The starting design is a 94-residue helical minibinder, modelled against a MarR family transcriptional regulator from Acidobacteriota.

Target sequence: MSDQSAKYVVDPYEFIHEYIDSVPHLEAMILFWNSRPVGWTCDELSSRLYIPSEQVNGVIRDLVRLQVIQEHPGTPEKFSYFPRSDEQNNLMRSIDDAYRRDLVRISTMLHSKASSPVREFARAFRFRKDKDQ

Starting binder sequence: MSEEKIKLILERLKEAIEELEKYIEELKAKGLKGKDYSAKALYLTSATFYAYRALNKYIPNSEEFKKIRERLKKIYKFFLYEDALEILEKDENN

The predicted pose of the binder on its target:
């Protein structure tokens, strides 16, 4: 039992519940997995994921901390998937499959950690309704 | 929800659908399968589902919205988003 840790969780739903803070975190992680070994800048991710660059910076920081992504070899501040182990690769494959099958279940769980999905959707598209605060 | 907010969400949803449809046509033109590239559209796909559910509470019988449901079903089928597709199919059948 010497190497039993949270990093060896094989259940994709349990991993997402325990370690993933938001839909943007999950979708970025899956994007890095499916595009490996392609490197992405913050601005490229912002455009691809349809979220502000400031939010992307936080997502990148968190995924680096999880050791799912790494700085891409090179100078232009790119990040790419980190193929740390066979266990992580198998987990990512499982997460990709699970999210595809259960998009609603998983995204609902993740959105319950954040504010209303309808309000977040409207705010991301910068709708300003009135002058009042 | 106000009429103005419904309109805005509807317009944003239609823009997202158009972008996803463009991606699908690009993939088809290259002979690529939806399962191999669905991650590129993943954030936008999840956002469309939640916009759909919000609008379905307020304008479910609108002819424009029924057309949107059909477009989303084709998108979700192409990318293999199984539980989202099942929900839209249930909504279609009442």
């Amino acid at each position: 039992m010497s190497d039993q840790s949270a990093k060896y969780v094989v259940d994709p739903y349990e991993f997402i519940h325990e370690y993933i803070d938001s839909v943007p975190h999950l979708e970025a992680m899956i994007l890095f997995w499916n595009s490996r070994p392609v490197g992405w800048t913050c601005d490229e991710l912002s455009s691809r994921l349809y979220i502000p660059s400031e939010q992307v910076n936080g997502v990148i920081r968190d995924l680096v901390r999880l050791q799912v992504i790494q700085e891409h070899p090179g100078t232009p501040e790119k990040f790419s998937y980190f193929p740390r182990s066979d266990e992580q690769n198998n987990l990512m494959r499982s997460i990709d499959d699970a999210y595809r099958r259960d998009l609603v279940r998983i995204s609902t769980m993740l959105h319950s950690k954040a504010s209303s999905p309808v309000r977040e959707f409207a705010r991301a598209f910068r709708f300003r309704k009135d002058k009042d605060q | 929800m106000s009429e103005e907010k419904i309109k805005l969400i509807l317009e944003r949803l239609k823009e997202a659908i158009e972008e996803l449809e463009k991606y699908i046509e690009e993939l088809k033109a290259k002979g690529l399968k939806g399962k191999d590239y669905s991650a590129k559209a993943l954030y936008l796909t999840s956002a469309t589902f939640y916009a759909y559910r919000a609008l379905n509470k307020y304008i479910p019988n609108s002819e424009e919205f029924k057309k949107i449901r059909e477009r989303l079903k084709k998108i979700y089928k192409f990318f293999l988003y199984e539980d989202a597709l099942e929900i839209l199919e249930k909504d279609e059948n009442n």

Binding has not been measured, and every structure and outcome here is a computed prediction.

The binder's second helix runs through the middle of the interface, with L42 against target E27 and Y99, and Y43 against target L49, Y50 and I51. From helix 1, binder I9 and R12 reach target F121 and F125. In helix 4, binder E82 and D83 hydrogen-bond to the target's backbone at R100 and R101. This is the first working design, and each variant replaces the working design only if it comes out ahead.

Problem: How do L8E and R12L, both in helix 1, affect predicted binding?

Solution: It is reduced. Binder L8 has no steady target contact, while R12 lies against target F125. The variant cannot be placed reliably, so its contacts offer no explanation.

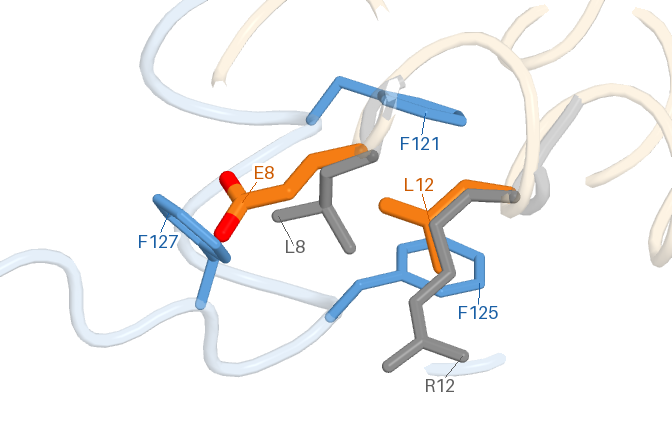
R12L and L8E are overlaid on the earlier pose near target F121, F125 and F127, with old side chains gray, new ones orange and target residues blue. These views use one predicted model apiece and draw its polar contacts as dashes; the text follows the consensus of the predictions, so the two can differ.

Problem: What follows from L8I in helix 1 and A51P in helix 2?

Solution: The variant comes out behind in the prediction, with an uncertain pose. Of the two original residues, only A51 steadily touches the target, at F121. Proline lacks the backbone hydrogen that a helix uses for bonding and may distort helix 2.

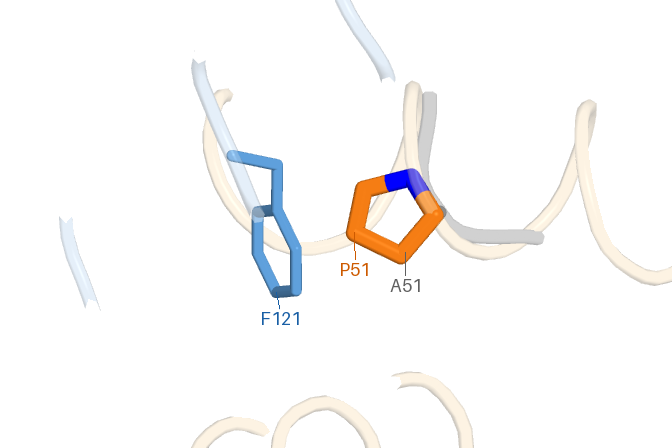
A51P is overlaid on the earlier pose beside target F121.

Problem: How does the binder fare with F79H in helix 3 and Y81L in the following loop?

Solution: Predicted binding is reduced, and no dependable pose emerges. Beforehand, F79 grazes target R100 and Y81 rests on target L103. A smaller leucine may cover that patch less well.

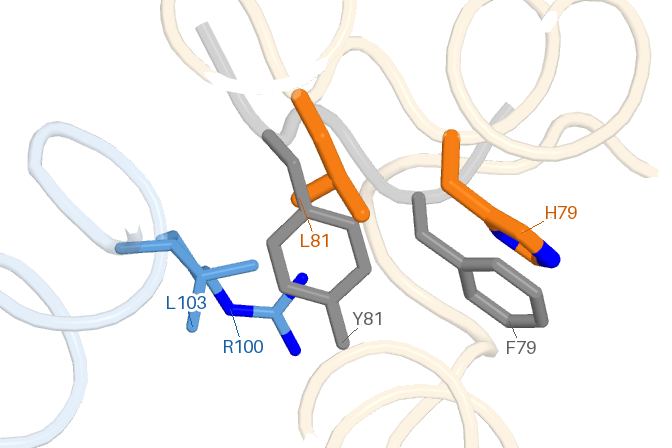
Y81L and F79H appear with target R100 and L103.

Problem: What happens when L44F in helix 2 joins E82G and D83V in helix 4?

Solution: This variant falls behind in the prediction and has no clear placement. Originally, L44 touches target Y50, E82 bonds to target R100, and D83 bonds to the target's backbone at R101, L103, V104 and R105. Valine's side chain cannot accept hydrogen bonds and glycine loosens helices, so either could unsettle this anchor.

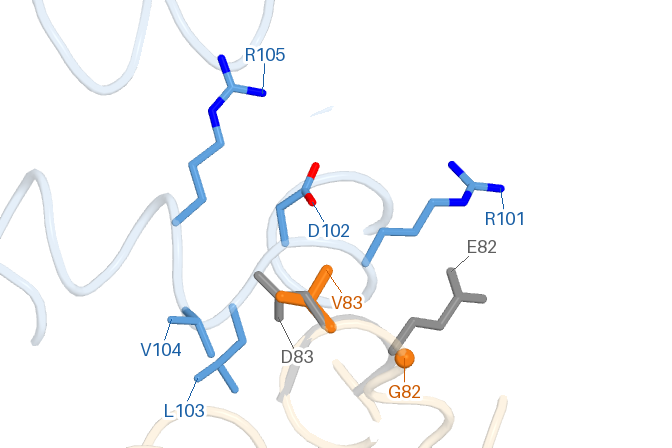
D83V and E82G are superimposed on the earlier pose along target R101 to R105.

Problem: What is the effect of K40Y and Y43H in helix 2, with Y81F in the loop?

Solution: Predicted binding is greatly improved. Where K40 only lies against target R48, Y40 packs against target L31 and S35 and makes a backbone hydrogen bond to R48. H43 gives up target I51 but keeps L49 and Y50, and hydrogen-bonds to E27 and the L49 backbone. F81 retains target L103 and adds R100. Broader packing and new polar contacts plausibly help, though no edit can be credited alone. All three enter the working design.

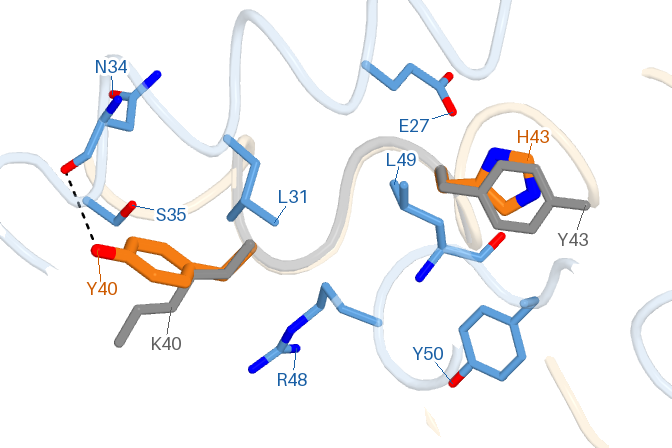
Y43H and K40Y are shown among target E27, L31, S35, R48, L49 and Y50.

Problem: Where do T45I and Y50L, both in helix 2, leave the design?

Solution: It comes out ahead in the prediction. I45 brushes target L103, where threonine has no steady contact. Binder L50 keeps target H111 but loses the tyrosine's hydrogen bonds to S107 and T108. The pose shifts, and binder H43 trades side-chain contacts with target E27 for R123. The gain may reflect this reseating, and both edits are carried forward.

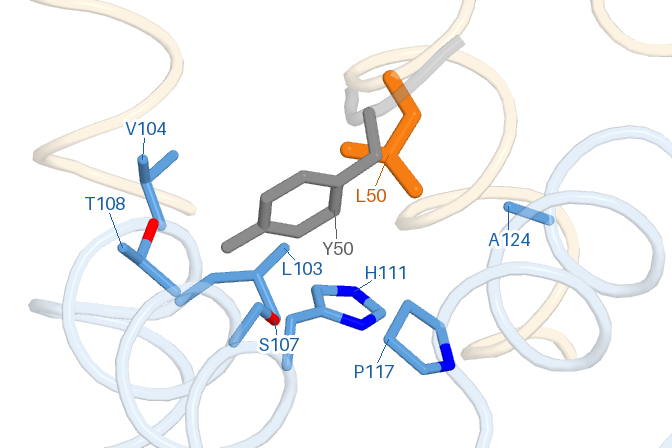
Y50L is shown with target S107, T108, H111 and P117.

Problem: What comes of I9K in helix 1, with E82D and A84G in helix 4?

Solution: Predicted binding is sharply reduced, and the pose becomes unreliable. In the working design, I9 meets target F125, E82 engages target R100 and R101, and A84 skims target V104. Lysine brings charge to a nonpolar contact, while aspartate and glycine favor helices less than the residues they replace. Any of these could contribute.

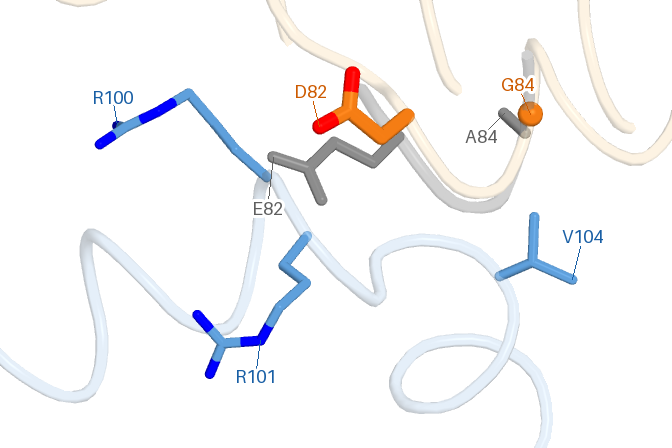
E82D and A84G are overlaid on the earlier pose near target R100, R101 and V104.

Problem: How does T48V in helix 2 change predicted binding?

Solution: It is improved. Neither residue steadily touches the target, so direct contact does not explain this. Elsewhere, binder S38 and the F79 backbone gain hydrogen bonds to target R100, and H43 gains packing against target L49. Replacing a hydroxyl with a methyl may settle the binder's own packing. The working design keeps T48V.

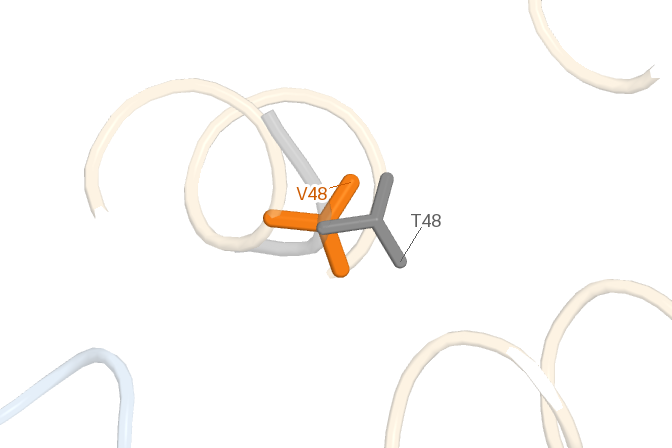
T48V is shown with no target residue near enough to draw.

Problem: How does a variant with A39E and R53K in helix 2 and A84L in helix 4 compare?

Solution: It comes out far behind in the prediction, without a trustworthy pose. A39 fits against target I30 and N34, R53 hydrogen-bonds to target T108, and A84 lightly meets target L103 and V104. Glutamate may be too large and charged for the alanine's space, and lysine may miss the arginine's bond.

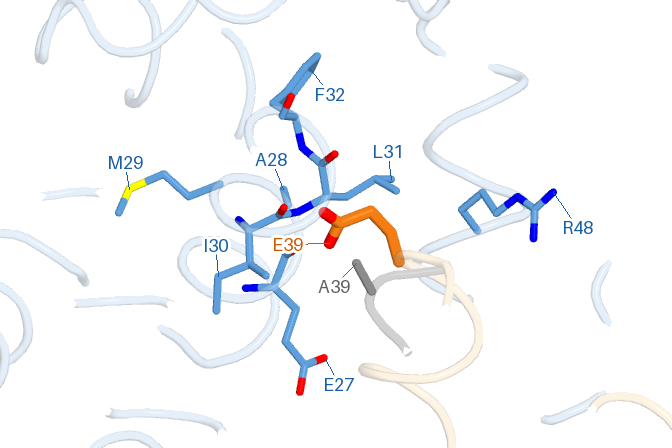
A39E is placed on the earlier pose near target E27, I30, L31 and R48.

Problem: What do R12H in helix 1 and A84M in helix 4 do?

Solution: Predicted binding is greatly reduced. R12 lies against target F125 and F127 and bonds to the F125 backbone, whereas the shorter H12 holds no steady contact. Binder I9 also loses target F121 and F125. M84 packs against target L103, apparently too little to offset the losses along helix 1.

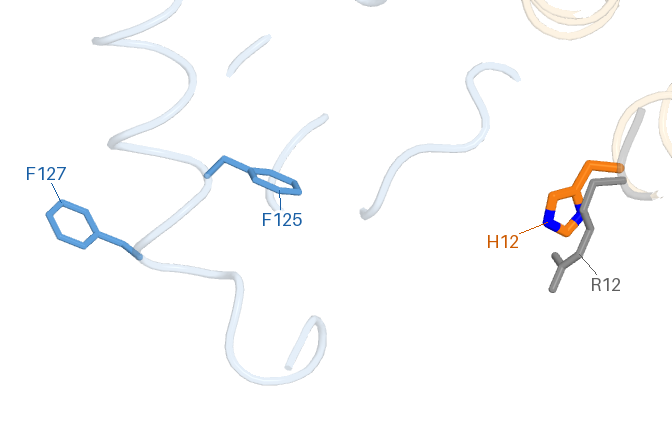
R12H appears with target F125 and F127.

Problem: What results from I9F in helix 1, R53F in helix 2 and F81L in the loop?

Solution: The prediction puts this variant far behind. Binder position 9 exchanges target F121 and F125 for A122, F53 cannot make arginine's hydrogen bond to target T108, and L81 keeps target R100 but loses L103. Several parts of the interface thin at once, so the cost may be shared.

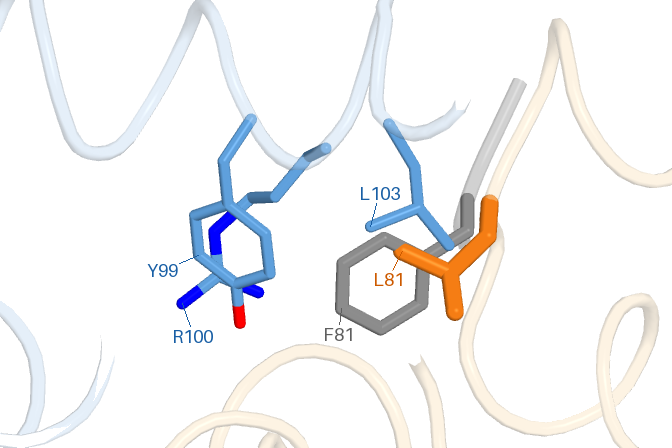
F81L is drawn beside target Y99, R100 and L103.

Problem: How does predicted binding respond to R12Q in helix 1 and Y40Q in helix 2?

Solution: It is strongly reduced. In a shifted pose, Q12 touches target F121 and F125 but lacks arginine's hydrogen bond and its contact with F127. Binder Y40 packs against target L31, S35, W40 and R48, while Q40 only grazes the area. Glutamine seems to replace neither arginine's reach nor tyrosine's broad face.

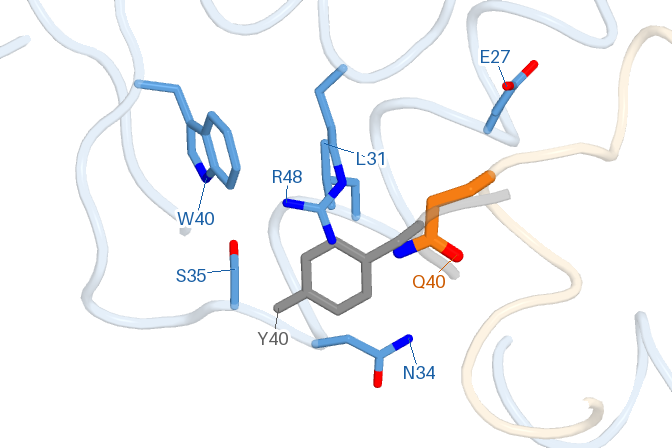
Y40Q is shown among target L31, S35, W40 and R48.

Problem: What happens with R12W in helix 1, L44W in helix 2 and F81D in the loop?

Solution: The variant lands far behind in the prediction, and its position is uncertain. The original residues meet target F125 and F127 (R12), Y50 and F127 (L44), and R100 and L103 (F81). Two tryptophans might crowd F127, and aspartate is probably a poor partner for nonpolar L103.

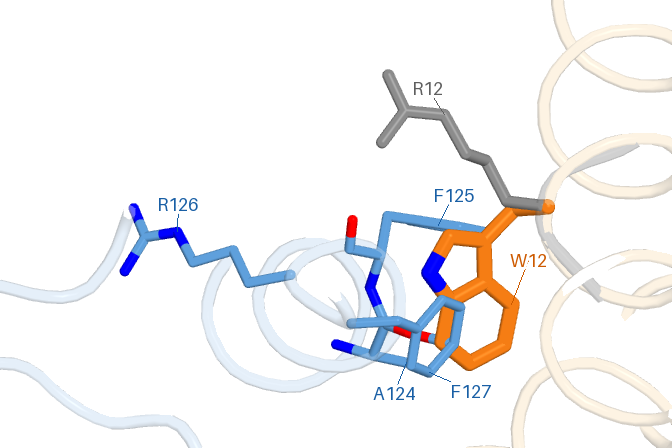
R12W is superimposed on the earlier pose along target A124 to F127.

Problem: How does the design fare with F81L in the loop and A84D in helix 4?

Solution: Predicted binding is much reduced, with no reliable placement. F81 covers target R100 and L103, and A84 sits at the edge of target L103 and V104. Removing a ring and adding a charge may both disturb this nonpolar patch, and target D102 could repel the aspartate.

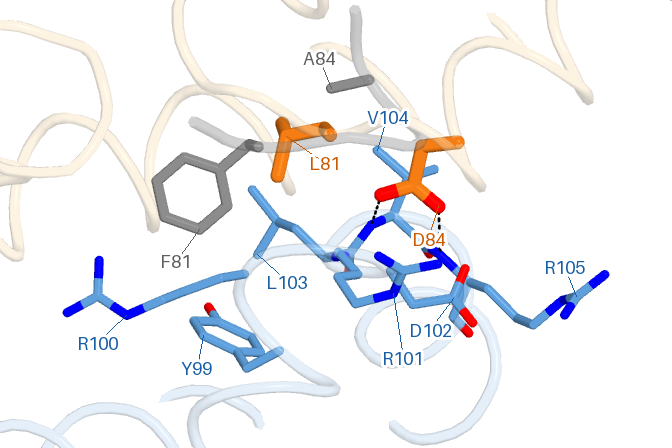
F81L and A84D appear alongside target Y99 to R105.

Problem: What is the effect of L42F and L50F in helix 2?

Solution: The pair comes out far behind in the prediction. F42 keeps target E27, I30 and Y99 and adds L26 and L103. F50 keeps target H111 but exchanges F121 for S107 and T108. Meanwhile, binder I9, A16 and Y40 lose target F125, F127 and S35, respectively. The larger rings may gain local contacts at the expense of the overall fit.

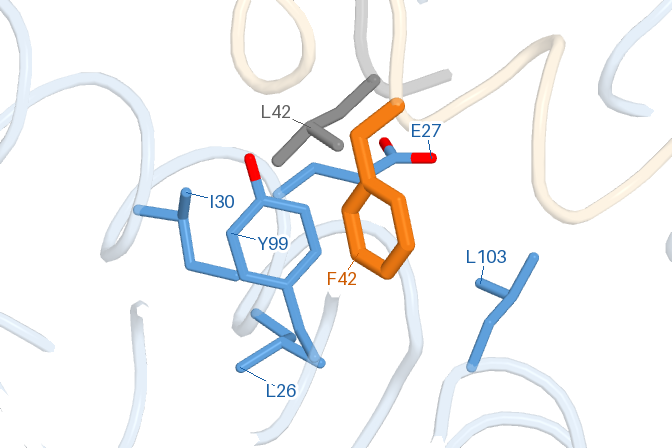
L42F is shown with target L26, E27, I30, Y99 and L103.

Problem: Where do R12I in helix 1 and L42M in helix 2 leave predicted binding?

Solution: It is greatly reduced. M42 meets the same target residues as leucine, while I12 retains target F125 but loses F127 and the hydrogen bond. That points toward position 12, although a cost from methionine cannot be excluded.

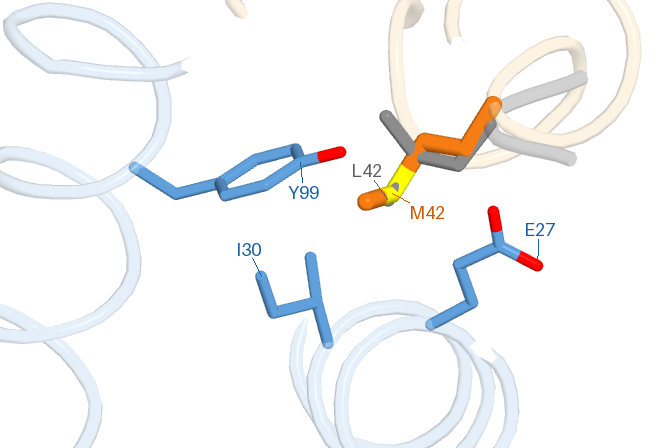
L42M is drawn with target E27, I30 and Y99.

Problem: How does a variant with L42I and F49N in helix 2 compare?

Solution: It falls far behind in the prediction. I42 keeps leucine's partners, but where F49 packs against target V104, N49 only skims L103, V104 and S107. Binder Y40 also loses target W40, and L44 loses target Y50. Reduced nonpolar cover is a plausible cause, though isoleucine's different branching may matter too.

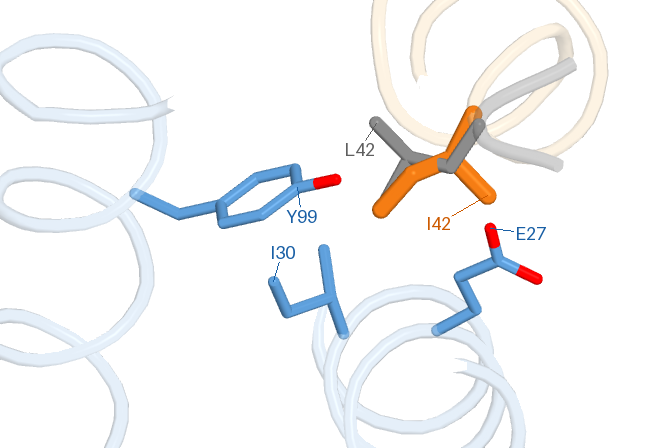
L42I appears beside target E27, I30 and Y99.

The best design overall carries K40Y, Y43H, T45I, T48V, Y50L and Y81F. It comes out far ahead of the start in the prediction, and its interface is modelled with confidence.

Final binder sequence: MSEEKIKLILERLKEAIEELEKYIEELKAKGLKGKDYSAYALHLISAVFLAYRALNKYIPNSEEFKKIRERLKKIYKFFLFEDALEILEKDENN

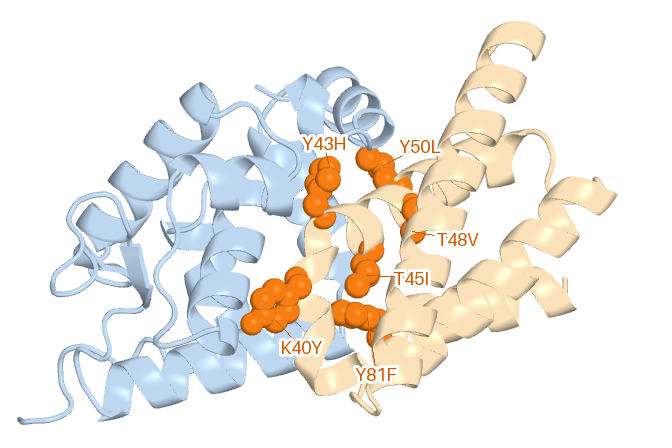
The whole final complex shows the target in pale blue and the binder in pale orange, with side chains that differ from the start as orange spheres.

Since only T48V is tested alone, the preferences at other positions are inferences. Along helix 2, the predictions favor a small A39 against target I30 and N34, a broad aromatic Y40 against target L31, S35, W40 and R48, and a compact polar ring, H43, beside target L49, Y50 and R123. They favor leucine at binder positions 42, 44 and 50, nonpolar I45 and V48, F49 over target V104, and R53 bonding to target T108.

On one flank, the predictions favor nonpolar I9 and a long, hydrogen-bonding R12 against the target's F121, F125 and F127. On the other, they favor aromatic F81 over target R100 and L103, followed by E82 and D83 bonding to the target's backbone, and alanine at binder position 84. They argue against new charges beside nonpolar patches, extra bulk at the leucines of helix 2, proline or glycine within the contacting helices, and shorter replacements for binder R12, Y40, F49 or F81.